# Fitting a nanobody to a helical face of a response regulator

A surface made largely of small side chains and leucines poses an awkward chemical problem. It has few charges to pair with, so a binder must bury nonpolar atoms while still satisfying the polar groups scattered among them. The site studied here, on a response regulator receiver protein from Acidocella, was of this kind: mostly helical, with glycine, alanine and leucine set among serines, glutamines and arginines. The binder was a nanobody of 120 residues. Every structure and outcome below came from computation, and nothing was measured for binding.

Target sequence: MAESRPLVLVHSDEEPVGQALRFALALEGVEVGLCASGSALLARRDLSLAVCLVLRHAPPQLDGCALAALVRQAGVAARVLLLAPSLSPQMQAQARAAGVWLVLETPVQGDVLVETIVACVPGRRDYVESLKEQTG

Starting nanobody sequence: QVQLQESGGGLVQAGGSLRLSCAASGSILSIATMGWYRQAPGKQRELVAAIFSNGLTNYANSVKGRFTISRDNAANTVYLQMNSLKPEDTAVYYCNVSLFDSRDNLYTYWGQGTQVTVSS

A model of the two together, with the target as the first chain:
């Protein structure tokens, strides 16, 4: 294993889903930081070390596209995965303009979310696929 | 409601320096970013520099090493020190501030813009 694990920051409110996700990703060798708010996410001192950010989009209260744009403005290289209640053409255009890597329509199955986050980690997909071939 | 007060623009010779400032006032809860964009005639508005609540800074490649962004947190003021100015830096410079309210809603405000003209 690498000496340090890739860091993924997840914009999630305080609920069992966030903790379950952290558990599942730890088994994949991924460290997860849970952030209860967009402001908490942007305030993290390790934000620039993250390789993937999982952001919520639930307008009007949570504008995940606007948050993604601020992350890009910060020069953070992390891939952005956006969780959205619908995939309208307008929302997808907004996400693309904000530099979002991939949008998933909520609700998302837990195994799909884990697999997508692992794929979001640069170079991680090949490693994970290699492990699956060996074990299975 | 947030008001932005920009200052510091003007005319300068190539190789010279200017310092822009932008003070945010009003109902300010949690500033996420403060920064500067610029727009030259016939061009799209582009990021020049930004400073984030966690201390990260980001600069356009064209200004790295010449421009420095800094922030006075107590005064909610952002500064852009522009050194070694070139004619291609000529543009209207816009202050940009994004903030969160107590419900984590994100709002973005723009200044009116200040002209920077660099003559050769």
């Amino acid at each position: 294993m690498a000496e340090s694990r890739p860091l993924v920051l997840v914009h999630s409110d305080e609920e069992p889903v966030g903790q379950a996700l952290r558990f599942a990703l730890a088994l994949e060798g991924v460290e997860v930081g849970l952030c209860a708010s967009g402001s908490a996410l942007l305030a993290r001192r390790d934000l620039s070390l993250a390789v993937c950010l999982v952001l919520r989009h639930a307008p009007p209260q949570l504008d995940g596209c606007a948050l993604a744009a601020l992350v890009r403005q910060a020069g953070v290289a992390a891939r952005v995965l956006l969780l959205a209640p619908s995939l309208s053409p307008q929302m997808q255009a907004q996400a693309r303009a904000a530099g979002v890597w991939l949008v998933l329509e909520t609700p998302v199955q837990g195994d799909v979310l884990v697999e997508t986050i692992v794929a979001c980690v640069p170079g991680r997909r090949d490693y994970v696929e290699s492990l699956k071939e060996q074990t299975g | 409601q947030v008001q932005l007060q920009e200052s510091g623009g003007g005319l300068v010779q190539a190789g010279g320096s200017l310092r822009l400032s932008c003070a945010a006032s009003g109902s300010i809860l949690s500033i996420a970013t403060m920064g500067w964009y610029r727009q030259a005639p016939g061009k799209q508005r582009e990021l020049v520099a930004a400073i984030f609540s966690n201390g990260l800074t980001n600069y356009a490649n064209s200004v790295k090493g010449r421009f420095t962004i800094s922030r006075d947190n107590a005064a909610n003021t952002v500064y852009l020190q522009m050194n070694s100015l070139k004619p291609e830096d000529t543009a209207v410079y816009y202050c940009n501030v994004s903030l969160f309210d107590s419900r984590d809603n994100l709002y973005t405000y723009w200044g009116q813009g200040t002209q920077v003209t660099v003559s050769s």

Residues were numbered sequentially along each chain, without an antibody numbering scheme. In the starting model, the nanobody's CDR2 loop reached from target L42 to S48 and across to L70, Q73, A74 and G75. Its CDR3 loop covered target S37, G38, S39, L42, A66 and L70. Each mutant was made from the running best, initially the starting design, and compared with it. All mutations were in the nanobody.

## CDR2 and CDR3 along the target's S37 to S48 stretch

The first mutant combined N54E with F100A, and the model judged it far less likely to bind. N54, in CDR2, had hydrogen-bonded to the backbone of target L42 and R44 and rested against A43. F100, in CDR3, had laid its ring over target G38, S39 and L42. The mutant could not be placed reliably on the target. Glutamate lacks the hydrogen-bond donor of asparagine, and alanine leaves most of a ring's space empty, so either mutation could have been responsible.

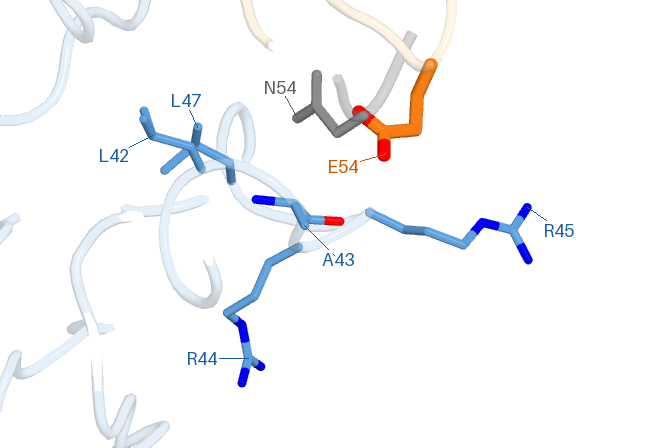
N54E near target L42, A43 and R44, with the old side chain in gray, the new one in orange and target residues in blue. These views use one predicted model apiece and draw its polar contacts as dashes; the description keeps to bonds found in a majority of the models.

L56I, in CDR2, made the nanobody less likely to bind in the model. Leucine had touched target S48, whereas isoleucine touched both S48 and the target's L47. The nanobody's framework residue Y37 also gained a hydrogen bond to target Q73. These added contacts did not explain the decline.

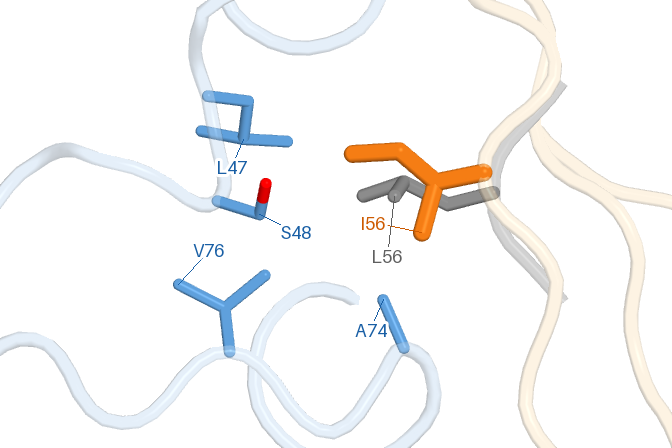
L56I beside target L47, S48, A74 and V76.

With F100W, the predicted likelihood of binding fell steeply. Phenylalanine had covered target G38, S39 and L42, but with tryptophan the model found no dependable arrangement of the complex. Glycine leaves a helix surface open for a flat ring to approach, and the larger indole may have fitted that patch less comfortably.

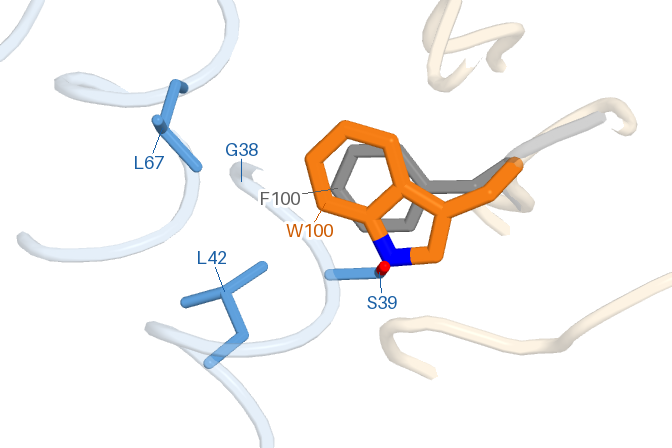
F100W with target G38, S39, L42 and L67.

The CDR3 pair S98T and D104V was also much less likely to bind, by the model. S98 had sat against target L70. D104 had touched target S37 and hydrogen-bonded to the backbone of G38 and S39, as well as to the S39 side chain. The mutant's position on the target was uncertain. Backbone NH groups at the start of a helix lack partners within it, which suits an aspartate, and valine cannot accept their hydrogen bonds. That loss was a plausible cause, though the extra methyl group of T98 could also have mattered.

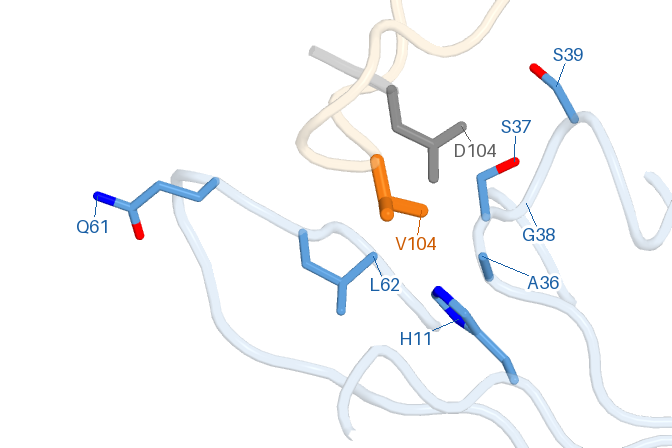
D104V near target S37, G38 and S39.

## CDR2 and its neighbors around target A74

N58E together with N96L left the design far less likely to bind, according to the model. N58, in CDR2, had hydrogen-bonded to the backbone of target Q73 and touched A74 and G75, while N96, in CDR3, had only grazed Q73. No trustworthy complex emerged. A helix ends with exposed carbonyl oxygens, which would welcome an amide donor and repel a carboxylate, but the effect of E58 could not be separated from that of L96.

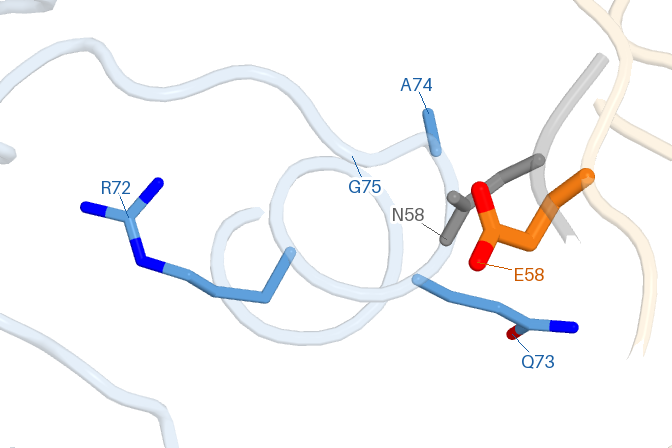
N58E near target R72, Q73, A74 and G75.

The model rated L56V much less likely to bind. Leucine's contact with target S48 gave way to a complex too uncertain to interpret. Valine is shorter than leucine and, like isoleucine, branches next to the backbone. Reduced reach or a changed loop shape might have contributed, although one modest contact hardly explained so large a drop.

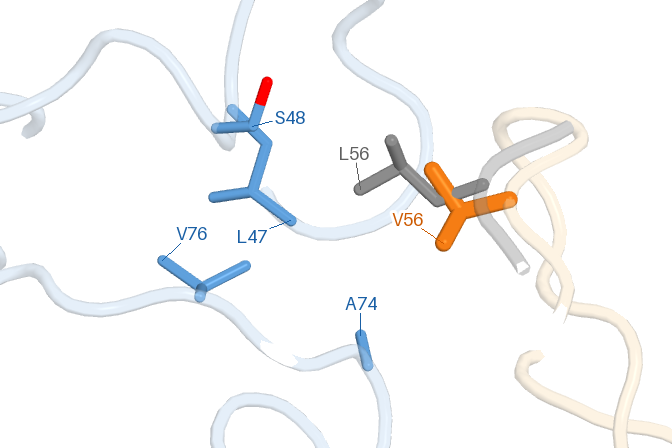
L56V beside target L47, S48, A74 and V76.

Combining L29G with L56I gave a mutant that the model found more likely to bind, and it became the running best. Position 29, in CDR1, had no lasting contact with the target as either leucine or glycine. At position 56, leucine's contact with target S48 was replaced by isoleucine's with target L47 and A74, a more nonpolar setting that suited a hydrocarbon side chain. Since L56I alone had been unfavorable, L29G made the difference in this background. Glycine may have let the loops settle differently, but L29G was never tried without I56.

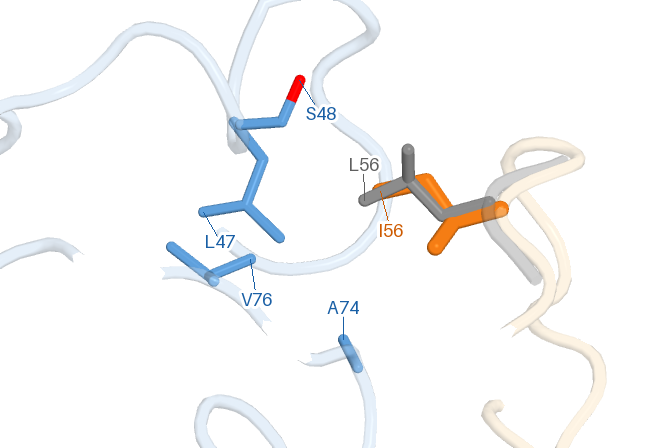
L56I, made together with L29G, beside target L47, S48, A74 and V76.

T33D with A50L lowered the modelled likelihood of binding. In CDR1, T33 had brushed target L70 and Q73, and aspartate brushed only L70. In CDR2, position 50 touched Q73 as either alanine or leucine. Elsewhere, the nanobody's L47 and N96 lost their contact and hydrogen bond, respectively, with target Q73, and N58 lost its contact with A74. New interactions of nanobody Y37 with Q73 and of N105 with target Q61 evidently did not compensate. The larger leucine may have crowded Q73, or the new charge may have been unwelcome near L70.

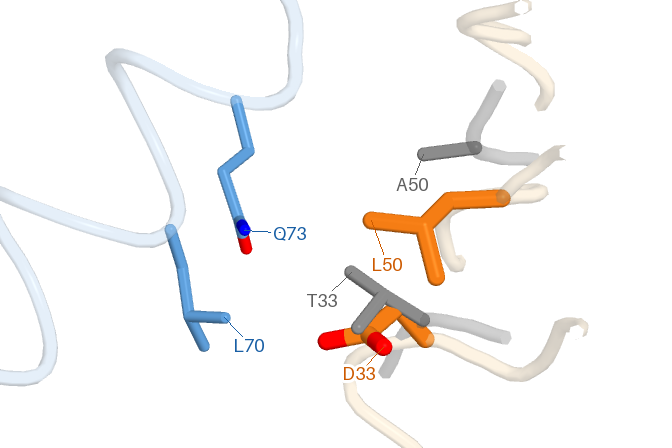
A50L and T33D beside target L70 and Q73.

## The rim and center of the interface

N105R, in CDR3, was more likely to bind by the model and was carried forward as the running best. Asparagine had scarcely reached target Q61, whereas arginine lay against it. A long, flexible side chain can add contact at the rim while keeping its charge in water, which may have helped here. Nanobody Y37 also gained the hydrogen bond to target Q73, though that bond had appeared in unfavorable mutants too and was no guarantee of improvement.

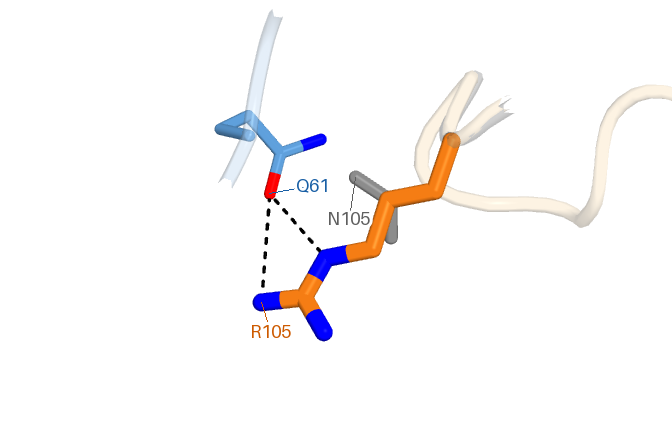
N105R beside target Q61.

After N58F, binding became far less likely in the model. In the running best, N58 hydrogen-bonded to the backbone of target Q73 and touched A74, but the phenylalanine mutant had no well-defined placement. The ring was bulkier and could not donate that hydrogen bond. This single mutation showed that position 58 was sensitive even with N96 intact.

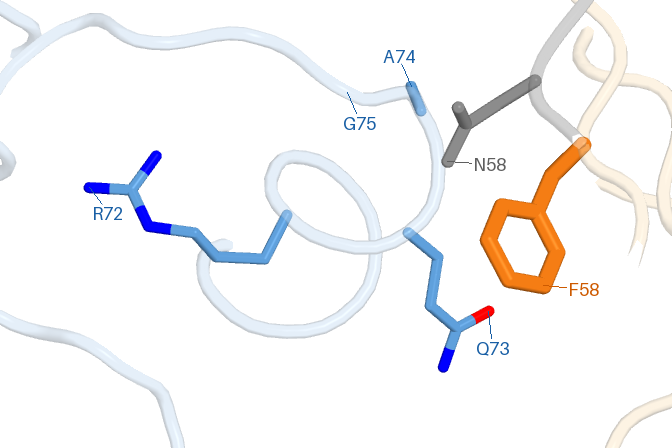
N58F near target R72, Q73, A74 and G75.

T33A left the nanobody about as likely to bind as before, by the model, and was not kept. Threonine's glancing contacts with target L70 and Q73 shrank to a glancing contact with L70 alone. Its hydroxyl and methyl groups apparently contributed little.

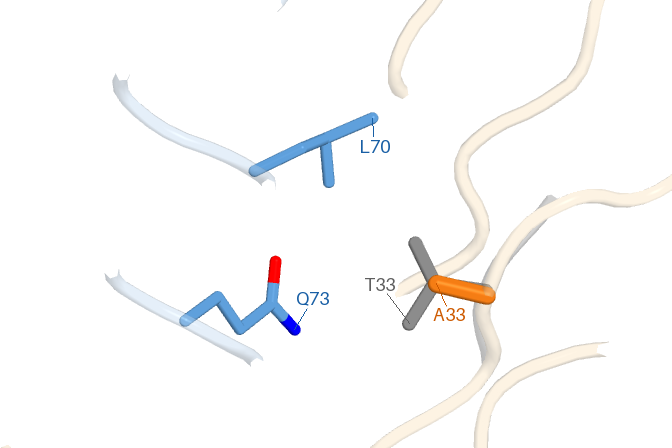
T33A near target L70 and Q73.

F100W, tried again on the current running best, came out less likely to bind in the model. This time the complex could be interpreted. Tryptophan kept phenylalanine's contacts with target G38, S39 and L42 and added L67. However, nanobody I56 lost target L47, and D104 lost both its contact with S37 and its hydrogen bond to the S39 backbone. The larger ring seemed to gain local contact by displacing other parts of the binder, consistent with a poor fit in both backgrounds.

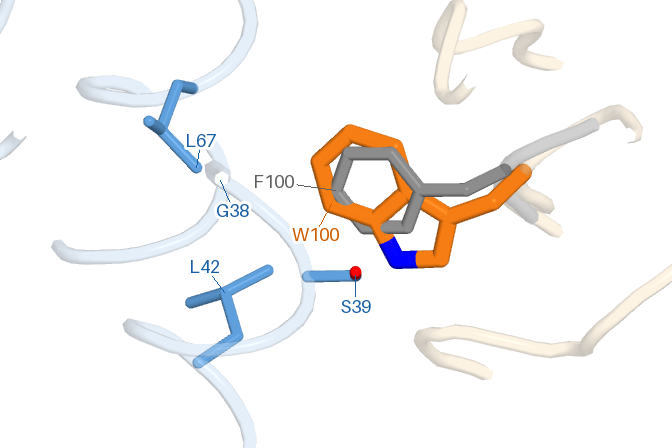
F100W with target G38, S39, L42 and L67.

## The CDR2 strand and the surrounding loops

For N54T with I56E, the model predicted a design far less likely to bind. N54's hydrogen bonds to the backbone of target L42 and R44 disappeared, and threonine only skimmed L42 and A43. I56 had rested on target L47 and A74, but glutamate made no persistent contact. Nanobody F52 also lost target L70, and Y37 lost its hydrogen bond to Q73, although T33 gained one. Threonine probably could not reproduce the amide's geometry, and a carboxylate was ill suited to a nonpolar patch. Their separate costs remained unknown.

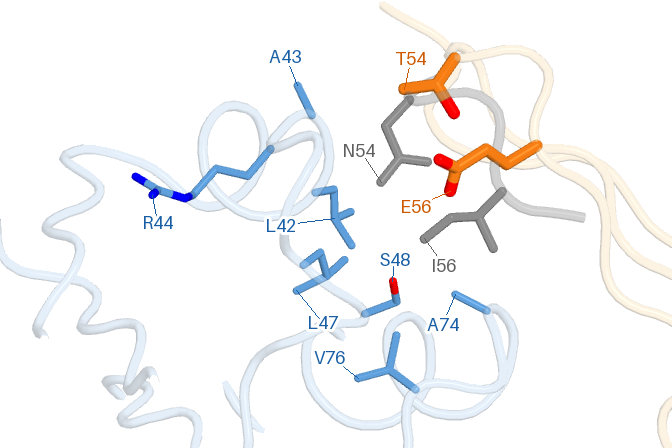
N54T and I56E near target L42, A43, R44, L47 and A74.

N58G sharply reduced the predicted likelihood of binding. The asparagine that had bonded to the backbone of target Q73 and touched A74 was gone, and the model could not position the mutant with confidence. Glycine has no side chain to clash, so crowding could not account for every result at this position. Glutamate, phenylalanine and glycine all lacked the side-chain donor, making its loss the simplest shared explanation.

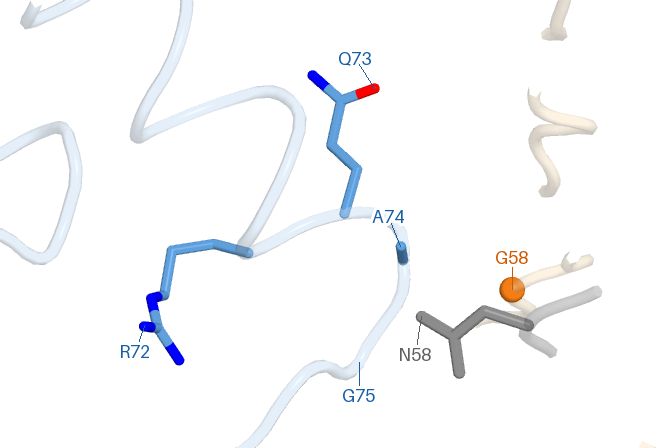
N58G near target R72, Q73, A74 and G75.

By the model, T57I was more likely to bind, and it became the running best. Neither threonine nor isoleucine at this CDR2 position made sustained contact with the target, so the contacts offered no explanation. An indirect effect on the strand carrying its neighbors I56 and N58 was possible.

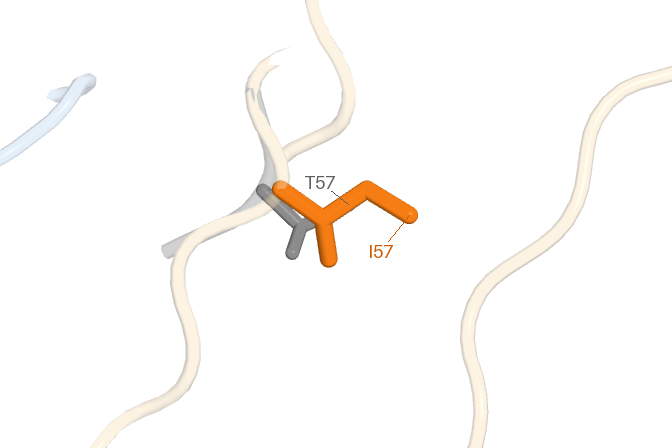
T57I, with no target residue close enough to be drawn.

R103S, in CDR3, made essentially no difference to the modelled likelihood of binding, and arginine was retained. Neither side chain engaged the target consistently. The result was in keeping with a position whose length and charge mattered little to the interface.

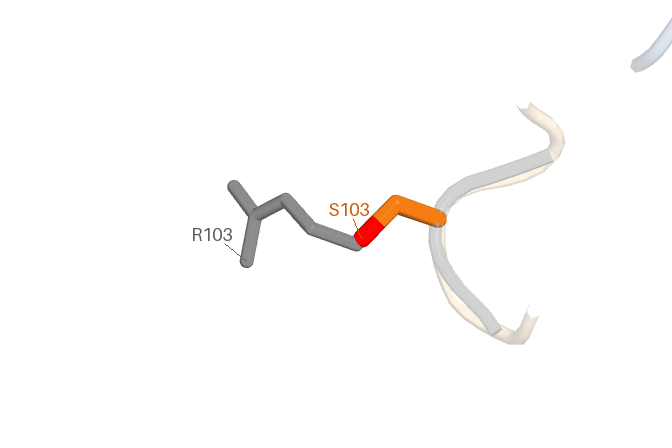
R103S, with no target residue near enough to be shown.

The T33I mutant was far less likely to bind, in the model's estimate. Threonine had lightly touched target L70 and Q73, whereas isoleucine sat firmly against Q73, and nanobody Y37 gained a packing contact there too. Because alanine had been tolerated, loss of the hydroxyl was an unlikely cause. Extra nonpolar bulk beside the glutamine was a more plausible one, although the contacts did not explain the size of the drop.

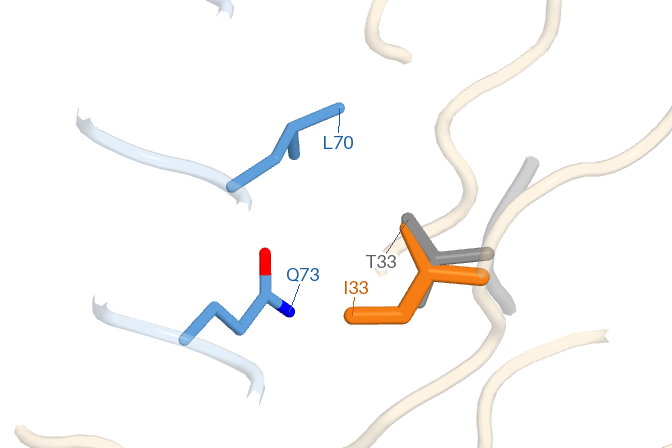
T33I beside target L70 and Q73.

## The whole interface

The best design overall carried L29G, L56I, T57I and N105R. The model placed it confidently on the target and rated it far more likely to bind than the starting nanobody.

Final nanobody sequence: QVQLQESGGGLVQAGGSLRLSCAASGSIGSIATMGWYRQAPGKQRELVAAIFSNGIINYANSVKGRFTISRDNAANTVYLQMNSLKPEDTAVYYCNVSLFDSRDRLYTYWGQGTQVTVSS

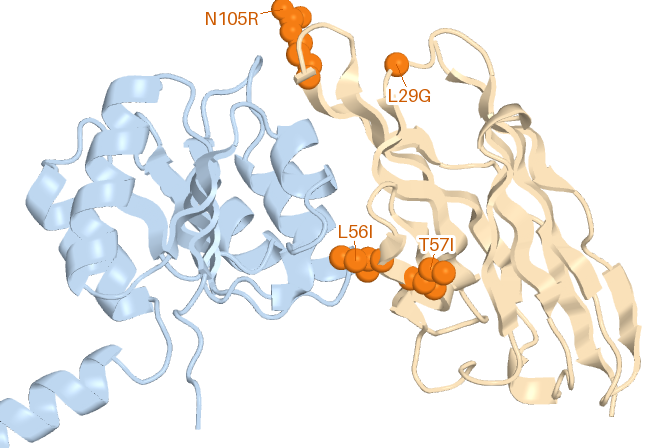
The final complex, with the target in pale blue, the nanobody in pale orange and the side chains that differ from the start as orange spheres.

The predictions favored polar side chains matched to the target's exposed backbone: N54 at target L42 and R44, N58 at Q73, and D104 at G38 and S39. The evidence was clearest for N58, since N54 and D104 were changed only alongside other residues. Target Q73 was a hub, receiving further hydrogen bonds from nanobody Y37 and N96 and contacts from nanobody L47, A50 and F52.

For nonpolar contact, the predictions favored phenylalanine at position 100 over target G38, S39 and L42, and isoleucine at 56 against target L47 and A74 when paired with G29. Nanobody F52, S98 and L106 covered target L70, though none was tested alone. A long arginine at 105 suited the rim at target Q61, and isoleucine at 57 helped without touching the target.

The changes to avoid, by these predictions, were replacing the backbone-binding side chains, enlarging the ring at 100, shortening 56 to valine, and adding bulk at 33 beside target Q73. Glutamate at 56 and leucine at 50 were also suspect, though each was seen only in a pair. Overall, the model favored side chains of the right size and hydrogen-bonding chemistry over those that merely touched more of the target.